# Exploring a nanobody interface with a Dabb family protein

The starting design is a 113-residue nanobody that sits against a helical stretch of a Dabb family protein from Flavobacteriaceae, reaching to an adjoining loop and strand.

Target sequence, possibly one domain of the protein: MKVDSNNFEPTFVHNVYFWLKNPNSEDDKKVFKTSLRKFLDASKYANTNFIGVAPNATRDVVDGSFTFSLLVSFTSVENQQKYQDEEAHLTFIEESAHLWDKVVVYDSTTI

Starting nanobody: QVQLQESGGGLVQPGGSLRLSCAASGTTRPPYAMGWYRQAPGKERELVASISVRGVAYYAESVEGRFTISRDNVKNTLYLQMNSLKPEDTAMYYCRDEYSGSWGQGTQVTVSS

Backbone model:
């Protein structure tokens, strides 16, 4: 059995879950995704990122109620703090915050 | 952990003015975006105005030209100056941290002759 090395070794992981006000609006989803992608592409401090949707899941433990998820990794806590103050981040909020009803953030640091 | 407290509501005659305030506490930085919402009996809560930490403001059509949103990032306070008030402005007014989704308790505005 071959064991591949895993090079995903971030210091800090930022997980964000968005509930849109109108989760079935294709226009709202398009605006949100476009704005979020523009921000992440412009960020100087985000290491890696992933934008997702809730999967079709049958297990009860899977909370699939969110509209979009975001994972961002950082090489340091300082970089996560700088990420929060980036002009592109503020622009994303200005363009998109009116679209969401609720946001939940789970931040974690490496063990 | 963000706590929001509205004030400044009351009873006013049509054509009058009120200034609402919302103090934000429990945070070490100004919220990225804040908004005023209102809810009349039997209606859904609706956005009245919002403002980013950079001062970029948005207004609902029904209040544009009459209401002014502003914020003081040093005092962590959000304001709504309401002029030329009409009976249809009667509602419970709520302050919201637009990023986190946290709500204040609300302050009642009643416009009646």
């Amino acid at each position: 059995m071959k064991v591949d090395s895993n090079n995903f070794e971030p210091t800090f992981v930022h997980n964000v879950y968005f509930w849109l006000k109108n989760p079935n609006s294709e226009d709202d989803k398009k605006v949100f995704k476009t704005s979020l992608r523009k921000f992440l592409d412009a960020s100087k401090y985000a290491n890696t990122n992933f934008i997702g949707v809730a999967p079709n899941a049958t297990r009860d433990v899977v909370d699939g109620s969110f509209t979009f998820s975001l994972l961002v990794s950082f090489t340091s806590v300082e970089n996560q703090q700088k990420y929060q103050d980036e002009e592109a981040h503020l622009t994303f909020i200005e363009e998109s915050a009116h679209l969401w009803d609720k946001v939940v953030v789970y931040d974690s640091t490496t063990i | 952990q963000v706590q929001l407290q509205e004030s400044g509501g009351g009873l006013v005659q049509p054509g009058g003015s009120l200034r609402l305030s919302c103090a934000a506490s429990g945070t070490t930085r100004p919220p990225y975006a804040m908004g005023w919402y209102r809810q009349a009996p039997g209606k859904e809560r609706e956005l009245v105005a919002s403002i980013s930490v950079r001062g970029v403001a948005y207004y609902a059509e029904s209040v544009e030209g009459r209401f002014t949103i502003s914020r003081d990032n040093v005092k962590n306070t959000l304001y709504l100056q309401m002029n030329s008030l009409k009976p249809e402005d009667t509602a419970m007014y709520y302050c919201r941290d637009e990023y986190s989704g946290s709500w204040g308790q609300g302050t009642q505005v009643t416009v009646s002759s």

Residues are numbered sequentially along each chain, without an antibody numbering scheme. All structures and binding changes here are computational predictions, not measurements.

The nanobody's CDR1 loop meets target Q84, D85 and the nearby L90 and I93. CDR2 faces target E87, L90, T91 and E94, while CDR3 reaches I93, W100 and D101. Every replacement is in the nanobody, and each variant is compared with the parent sequence, the best design up to that point.

## R54V

Problem: Binder R54, in CDR2, forms salt bridges with target E87 and E94, hydrogen-bonds to T91 and packs against L90. What does valine do here?

Solution: Predicted binding is much weaker, and the variant has no reliable placement on the target. Valine is short and uncharged, so it probably leaves both glutamates without a partner.

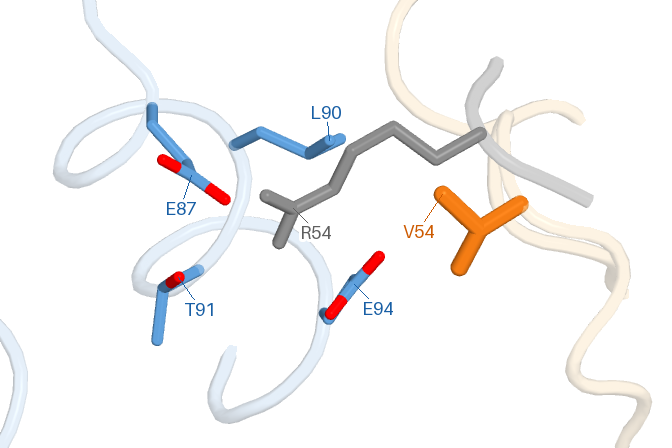
R54V near target E87, L90, T91 and E94, with the old side chain gray, the new one orange and target residues blue. Each close-up shows one of several predicted models, with close polar atoms joined by dashes; the text follows the consensus of the predictions, so the two can differ.

## S52N

Problem: Binder S52, also in CDR2, rests against target E94 and hydrogen-bonds to it. How does asparagine compare?

Solution: The variant comes out behind in the prediction, with an uncertain binding position. Asparagine can form hydrogen bonds too, but its larger amide may not fit where the small hydroxyl does.

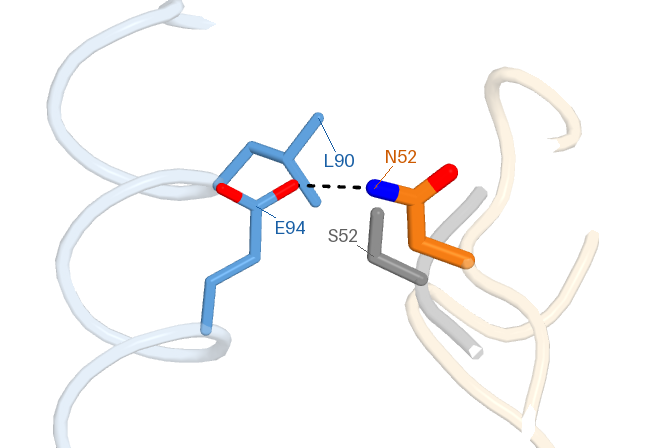
S52N with target L90 and E94.

## E98D/S100G

Problem: In CDR3, binder E98 makes a backbone hydrogen bond to target W100, and binder S100 grazes target V103. What follows from shortening both?

Solution: Predicted binding is essentially unchanged. Binder D98 only brushes the tryptophan and G100 has no lasting contact, while binder Y32 gains a hydrogen bond to target D85 and binder Y99 packs against target H89. Losses and gains may balance.

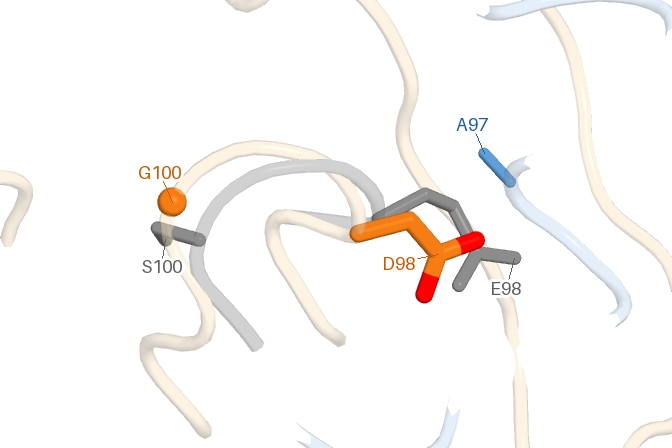
E98D/S100G with target A97.

## R29Q

Problem: Binder R29, in CDR1, hydrogen-bonds to target Q84 and forms a salt bridge with D85. What happens with neutral glutamine?

Solution: The replacement is predicted to be tolerated, with no real gain. Q29 makes no consistent contact, but binder Y32 and Y99 pick up hydrogen bonds to target D85 and Q84, respectively. These substitutes may explain why the salt bridge is dispensable. The starting design remains the parent sequence.

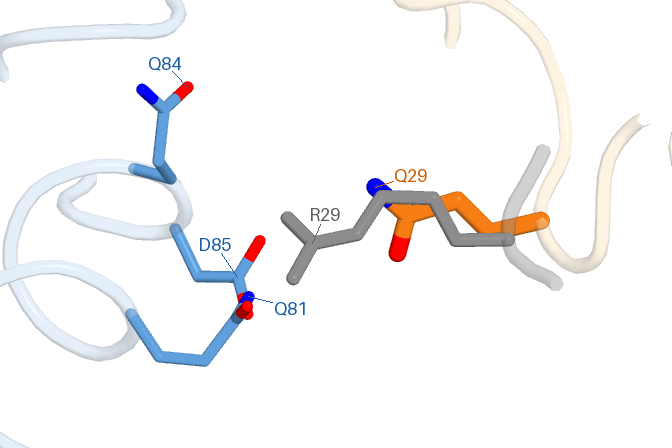
R29Q with target Q81, Q84 and D85.

## Y32I/S52Y

Problem: Binder Y32, in CDR1, hydrogen-bonds to target Q84, including its backbone, and packs against H89, L90 and I93. Binder S52 bonds to target E94. How do isoleucine and tyrosine fare in their places?

Solution: Predicted binding is reduced, and no dependable arrangement emerges. Crowding at position 52 would fit the asparagine result, though the two replacements cannot be separated.

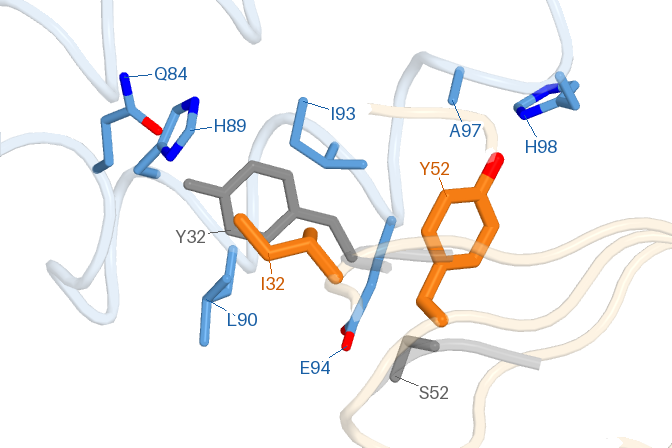
Y32I/S52Y with target residues including Q84, L90, I93 and E94.

## S52T/R54G

Problem: Binder S52 and R54 both engage target E94, and R54 also reaches E87, L90 and T91. What is the effect of threonine and glycine?

Solution: The pair is predicted to be severely damaging, leaving the docking uncertain. Losing the arginine could be explanation enough, so this says little about threonine.

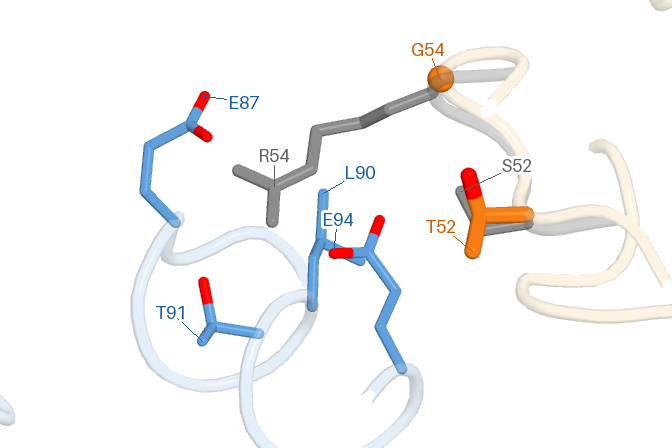
S52T/R54G overlaid on the parent's pose, with target E87, L90, T91 and E94.

## R54L/R96I

Problem: Binder R54 bridges target E87 and E94. Binder R96, in CDR3, packs against target D101 and bonds to its backbone, but lies near the like-charged target K21. What if both become hydrophobic?

Solution: The variant falls far behind in the prediction and lacks a convincing binding mode. Any relief of repulsion from K21 is probably outweighed by the lost polar contacts.

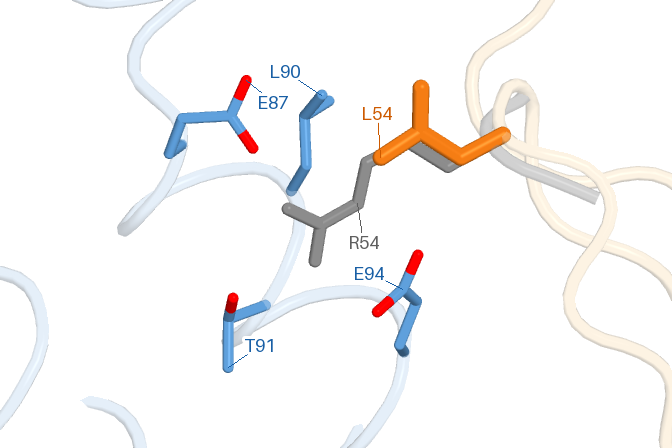
R54L overlaid on the parent's pose, with target E87, L90, T91 and E94.

## R96Y/S100E

Problem: Binder R96 contacts target D101, and binder S100 lightly touches target V103. How does CDR3 respond to tyrosine and glutamate?

Solution: These replacements are predicted to destabilize the complex greatly, and its geometry is unresolved. Removing a positive charge and adding a negative one near target D101 may be unfavorable, but neither is tested alone.

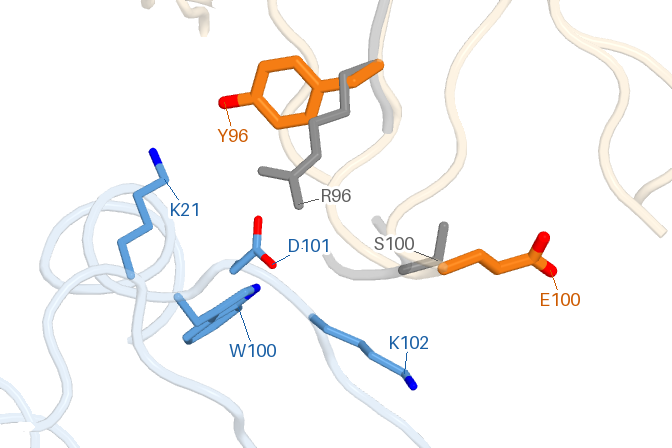
R96Y/S100E with target K21, W100, D101 and K102.

## Y32D/E98S

Problem: Binder Y32 contacts target Q84, H89, L90 and I93, while the backbone of binder E98 bonds to target W100. What do aspartate and serine change?

Solution: Predicted binding stays about level, so the parent sequence is retained. Binder D32 only skims target Q84, H89 and L90. Binder S98 keeps the backbone bond, and framework residue L47 now packs against target H98. Despite its broad contacts, the tyrosine appears replaceable in this combination.

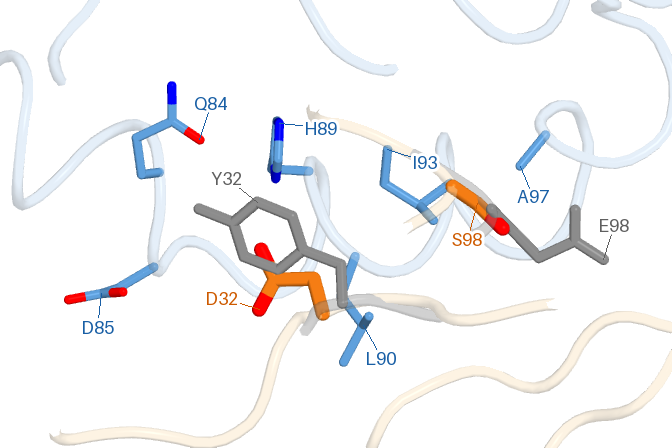
Y32D/E98S with target residues including Q84, H89, L90 and I93.

## E98I

Problem: Binder E98 holds target W100 through a backbone hydrogen bond. What does isoleucine make of this position?

Solution: Predicted binding is greatly improved, and E98I enters the parent sequence. The isoleucine packs against target W100. Binder L47 gains packing on target H98, and binder Y32 gains a bond to target D85 while losing its packing on H89.

Both gains elsewhere also appear in variants with unchanged predicted binding, so the likelier cause is the nonpolar side chain against the tryptophan ring. Aspartate and serine offer no comparable surface.

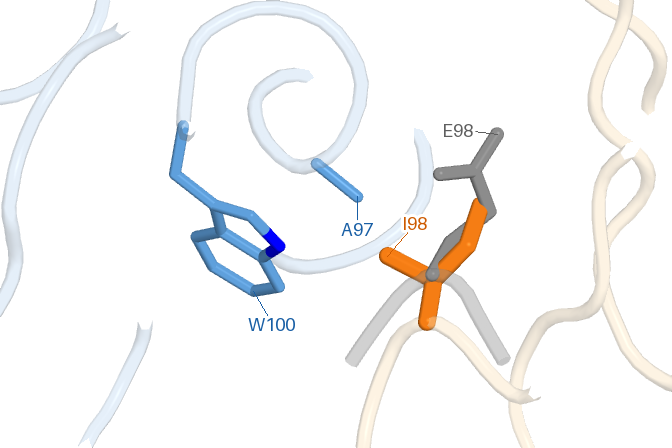
E98I with target A97 and W100.

## V53M/Y58N

Problem: In CDR2, binder V53 packs against target L90, and binder Y58 against target H98. How do methionine and asparagine perform?

Solution: The variant is far weaker in the prediction, with no trustworthy docking. Asparagine removes an aromatic surface, and the longer methionine may fit poorly. Either could be responsible.

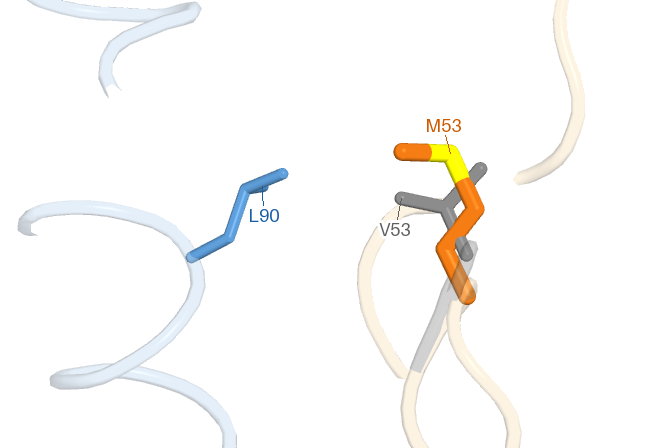
V53M with target L90.

## R54I

Problem: Binder R54 still contacts target E87, L90, T91 and E94. What does isoleucine do here, now that the parent sequence carries E98I?

Solution: Predicted binding is sharply reduced, and the nanobody's placement is unclear. As with valine, a hydrophobic side chain apparently cannot stand in for the salt bridges.

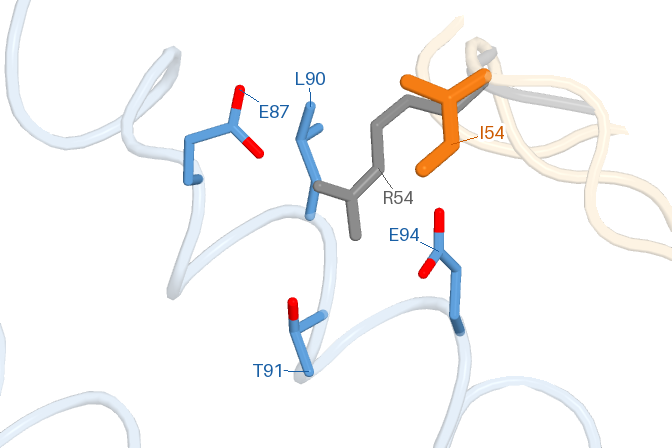
R54I overlaid on the parent's pose, with target E87, L90, T91 and E94.

## Y32H/R54S

Problem: Binder Y32 now bonds to target D85 and the Q84 backbone, packing against Q84, L90 and I93. Binder R54 pairs with target E87 and E94. What comes of histidine and serine?

Solution: The combination is predicted to be highly damaging, and no well-defined complex results. Serine is polar but lacks arginine's reach and charge, which probably accounts for the loss. Histidine's contribution is unknown.

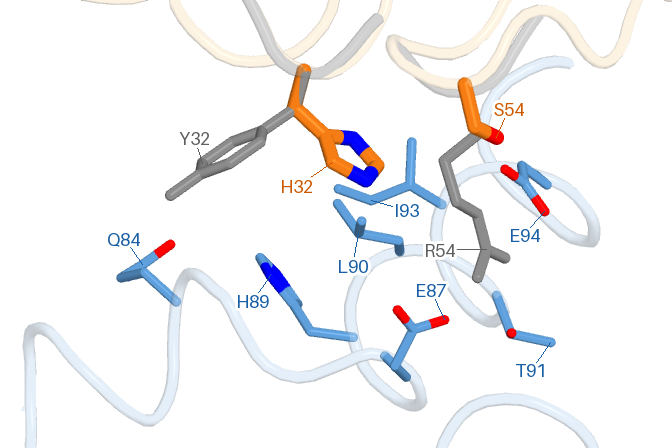
Y32H/R54S overlaid on the parent's pose, with target residues including Q84, E87, L90 and E94.

## A33I/R96K

Problem: Binder A33, in CDR1, scarcely reaches target I93, and binder R96 bonds to the backbone of target D101. What is the result of isoleucine and lysine?

Solution: The variant comes out ahead in the prediction and becomes the parent sequence. Binder I33 packs against target I93, K96 only grazes target D101, and binder R54 adds packing on target E94. Isoleucine plausibly fills spare room while lysine preserves the charge, but the gain belongs to the pair.

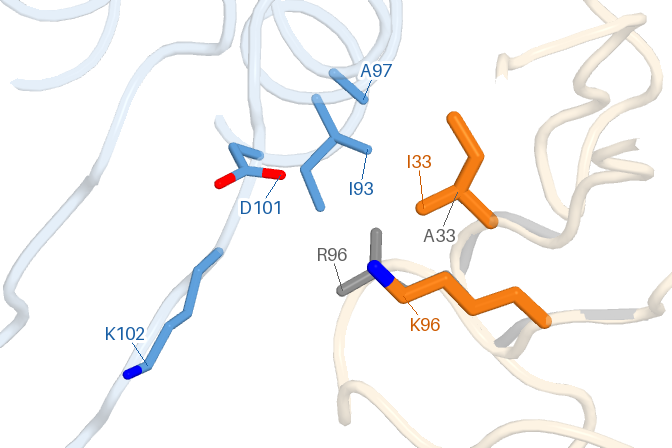
A33I/R96K with target I93, A97, D101 and K102.

## S52E

Problem: Binder S52 still lies against target E94 and hydrogen-bonds to it. How does glutamate behave here?

Solution: Predicted binding is far weaker, with no settled position on the target. Added bulk and a negative charge beside E94 are both likely liabilities.

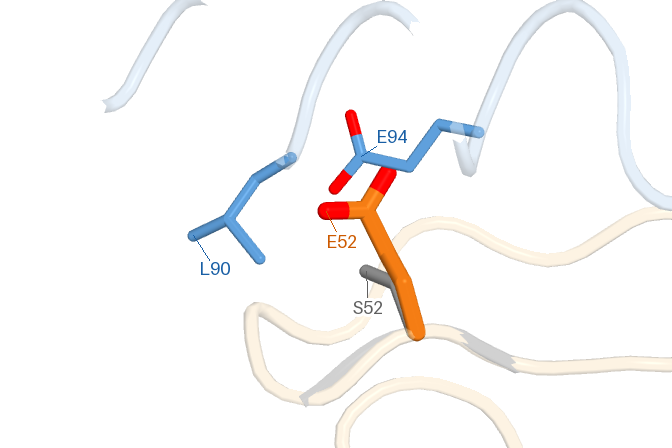
S52E overlaid on the parent's pose, with target L90 and E94.

## V53I/Y99I

Problem: Binder V53 packs against target L90. Binder Y99, in CDR3, bonds to target Q84 and packs against H89, I93 and W100. What do two isoleucines do?

Solution: The pair is predicted to be advantageous and is carried forward. Binder I53 still packs against target L90, I99 keeps only the W100 packing, and binder Y32 loses its bond to the target Q84 backbone. The contacts do not explain the gain, and neither replacement is isolated.

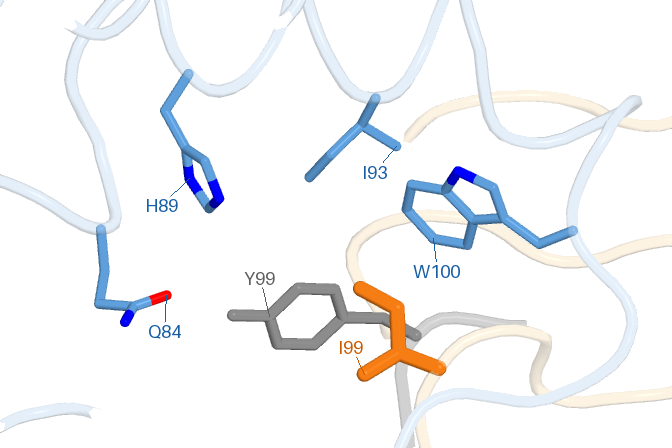
Y99I with target Q84, H89, I93 and W100.

## The resulting design

The best design overall carries A33I/V53I/R96K/E98I/Y99I. Its predicted binding is much stronger than the starting design's, and its interface is modelled with confidence. In this complex, binder I33 packs against target A97 as well as I93, and binder K96 bonds to the target D101 backbone.

Final nanobody: QVQLQESGGGLVQPGGSLRLSCAASGTTRPPYIMGWYRQAPGKERELVASISIRGVAYYAESVEGRFTISRDNVKNTLYLQMNSLKPEDTAMYYCKDIISGSWGQGTQVTVSS

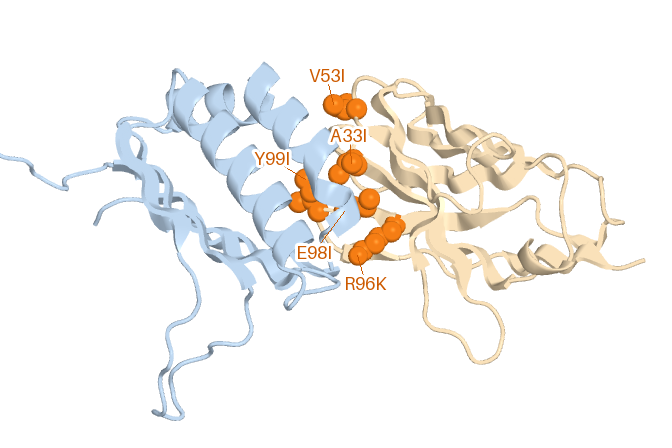
The whole final complex, with the target pale blue, the nanobody pale orange and side chains that differ from the start as orange spheres.

## What this target wants from a binder

The predictions favor arginine at binder position 54, spanning target E87 and E94, with a small serine at 52. Every variant that changes either falls behind, so hydrophobic or short residues at 54 and larger or acidic ones at 52 are best avoided.

They also favor branched hydrophobic side chains along the target's nonpolar surface. The clearest case is binder I98 against target W100. Support for binder I33 at target I93 and A97, I53 at L90 and I99 at W100 comes only from paired replacements.

More tentatively, the predictions favor keeping a positive residue at binder position 96 near target D101, keeping binder Y58 against target H98, and avoiding glutamate at binder position 100. Binder R29 and Y32 appear more negotiable, although both touch the target in the final model.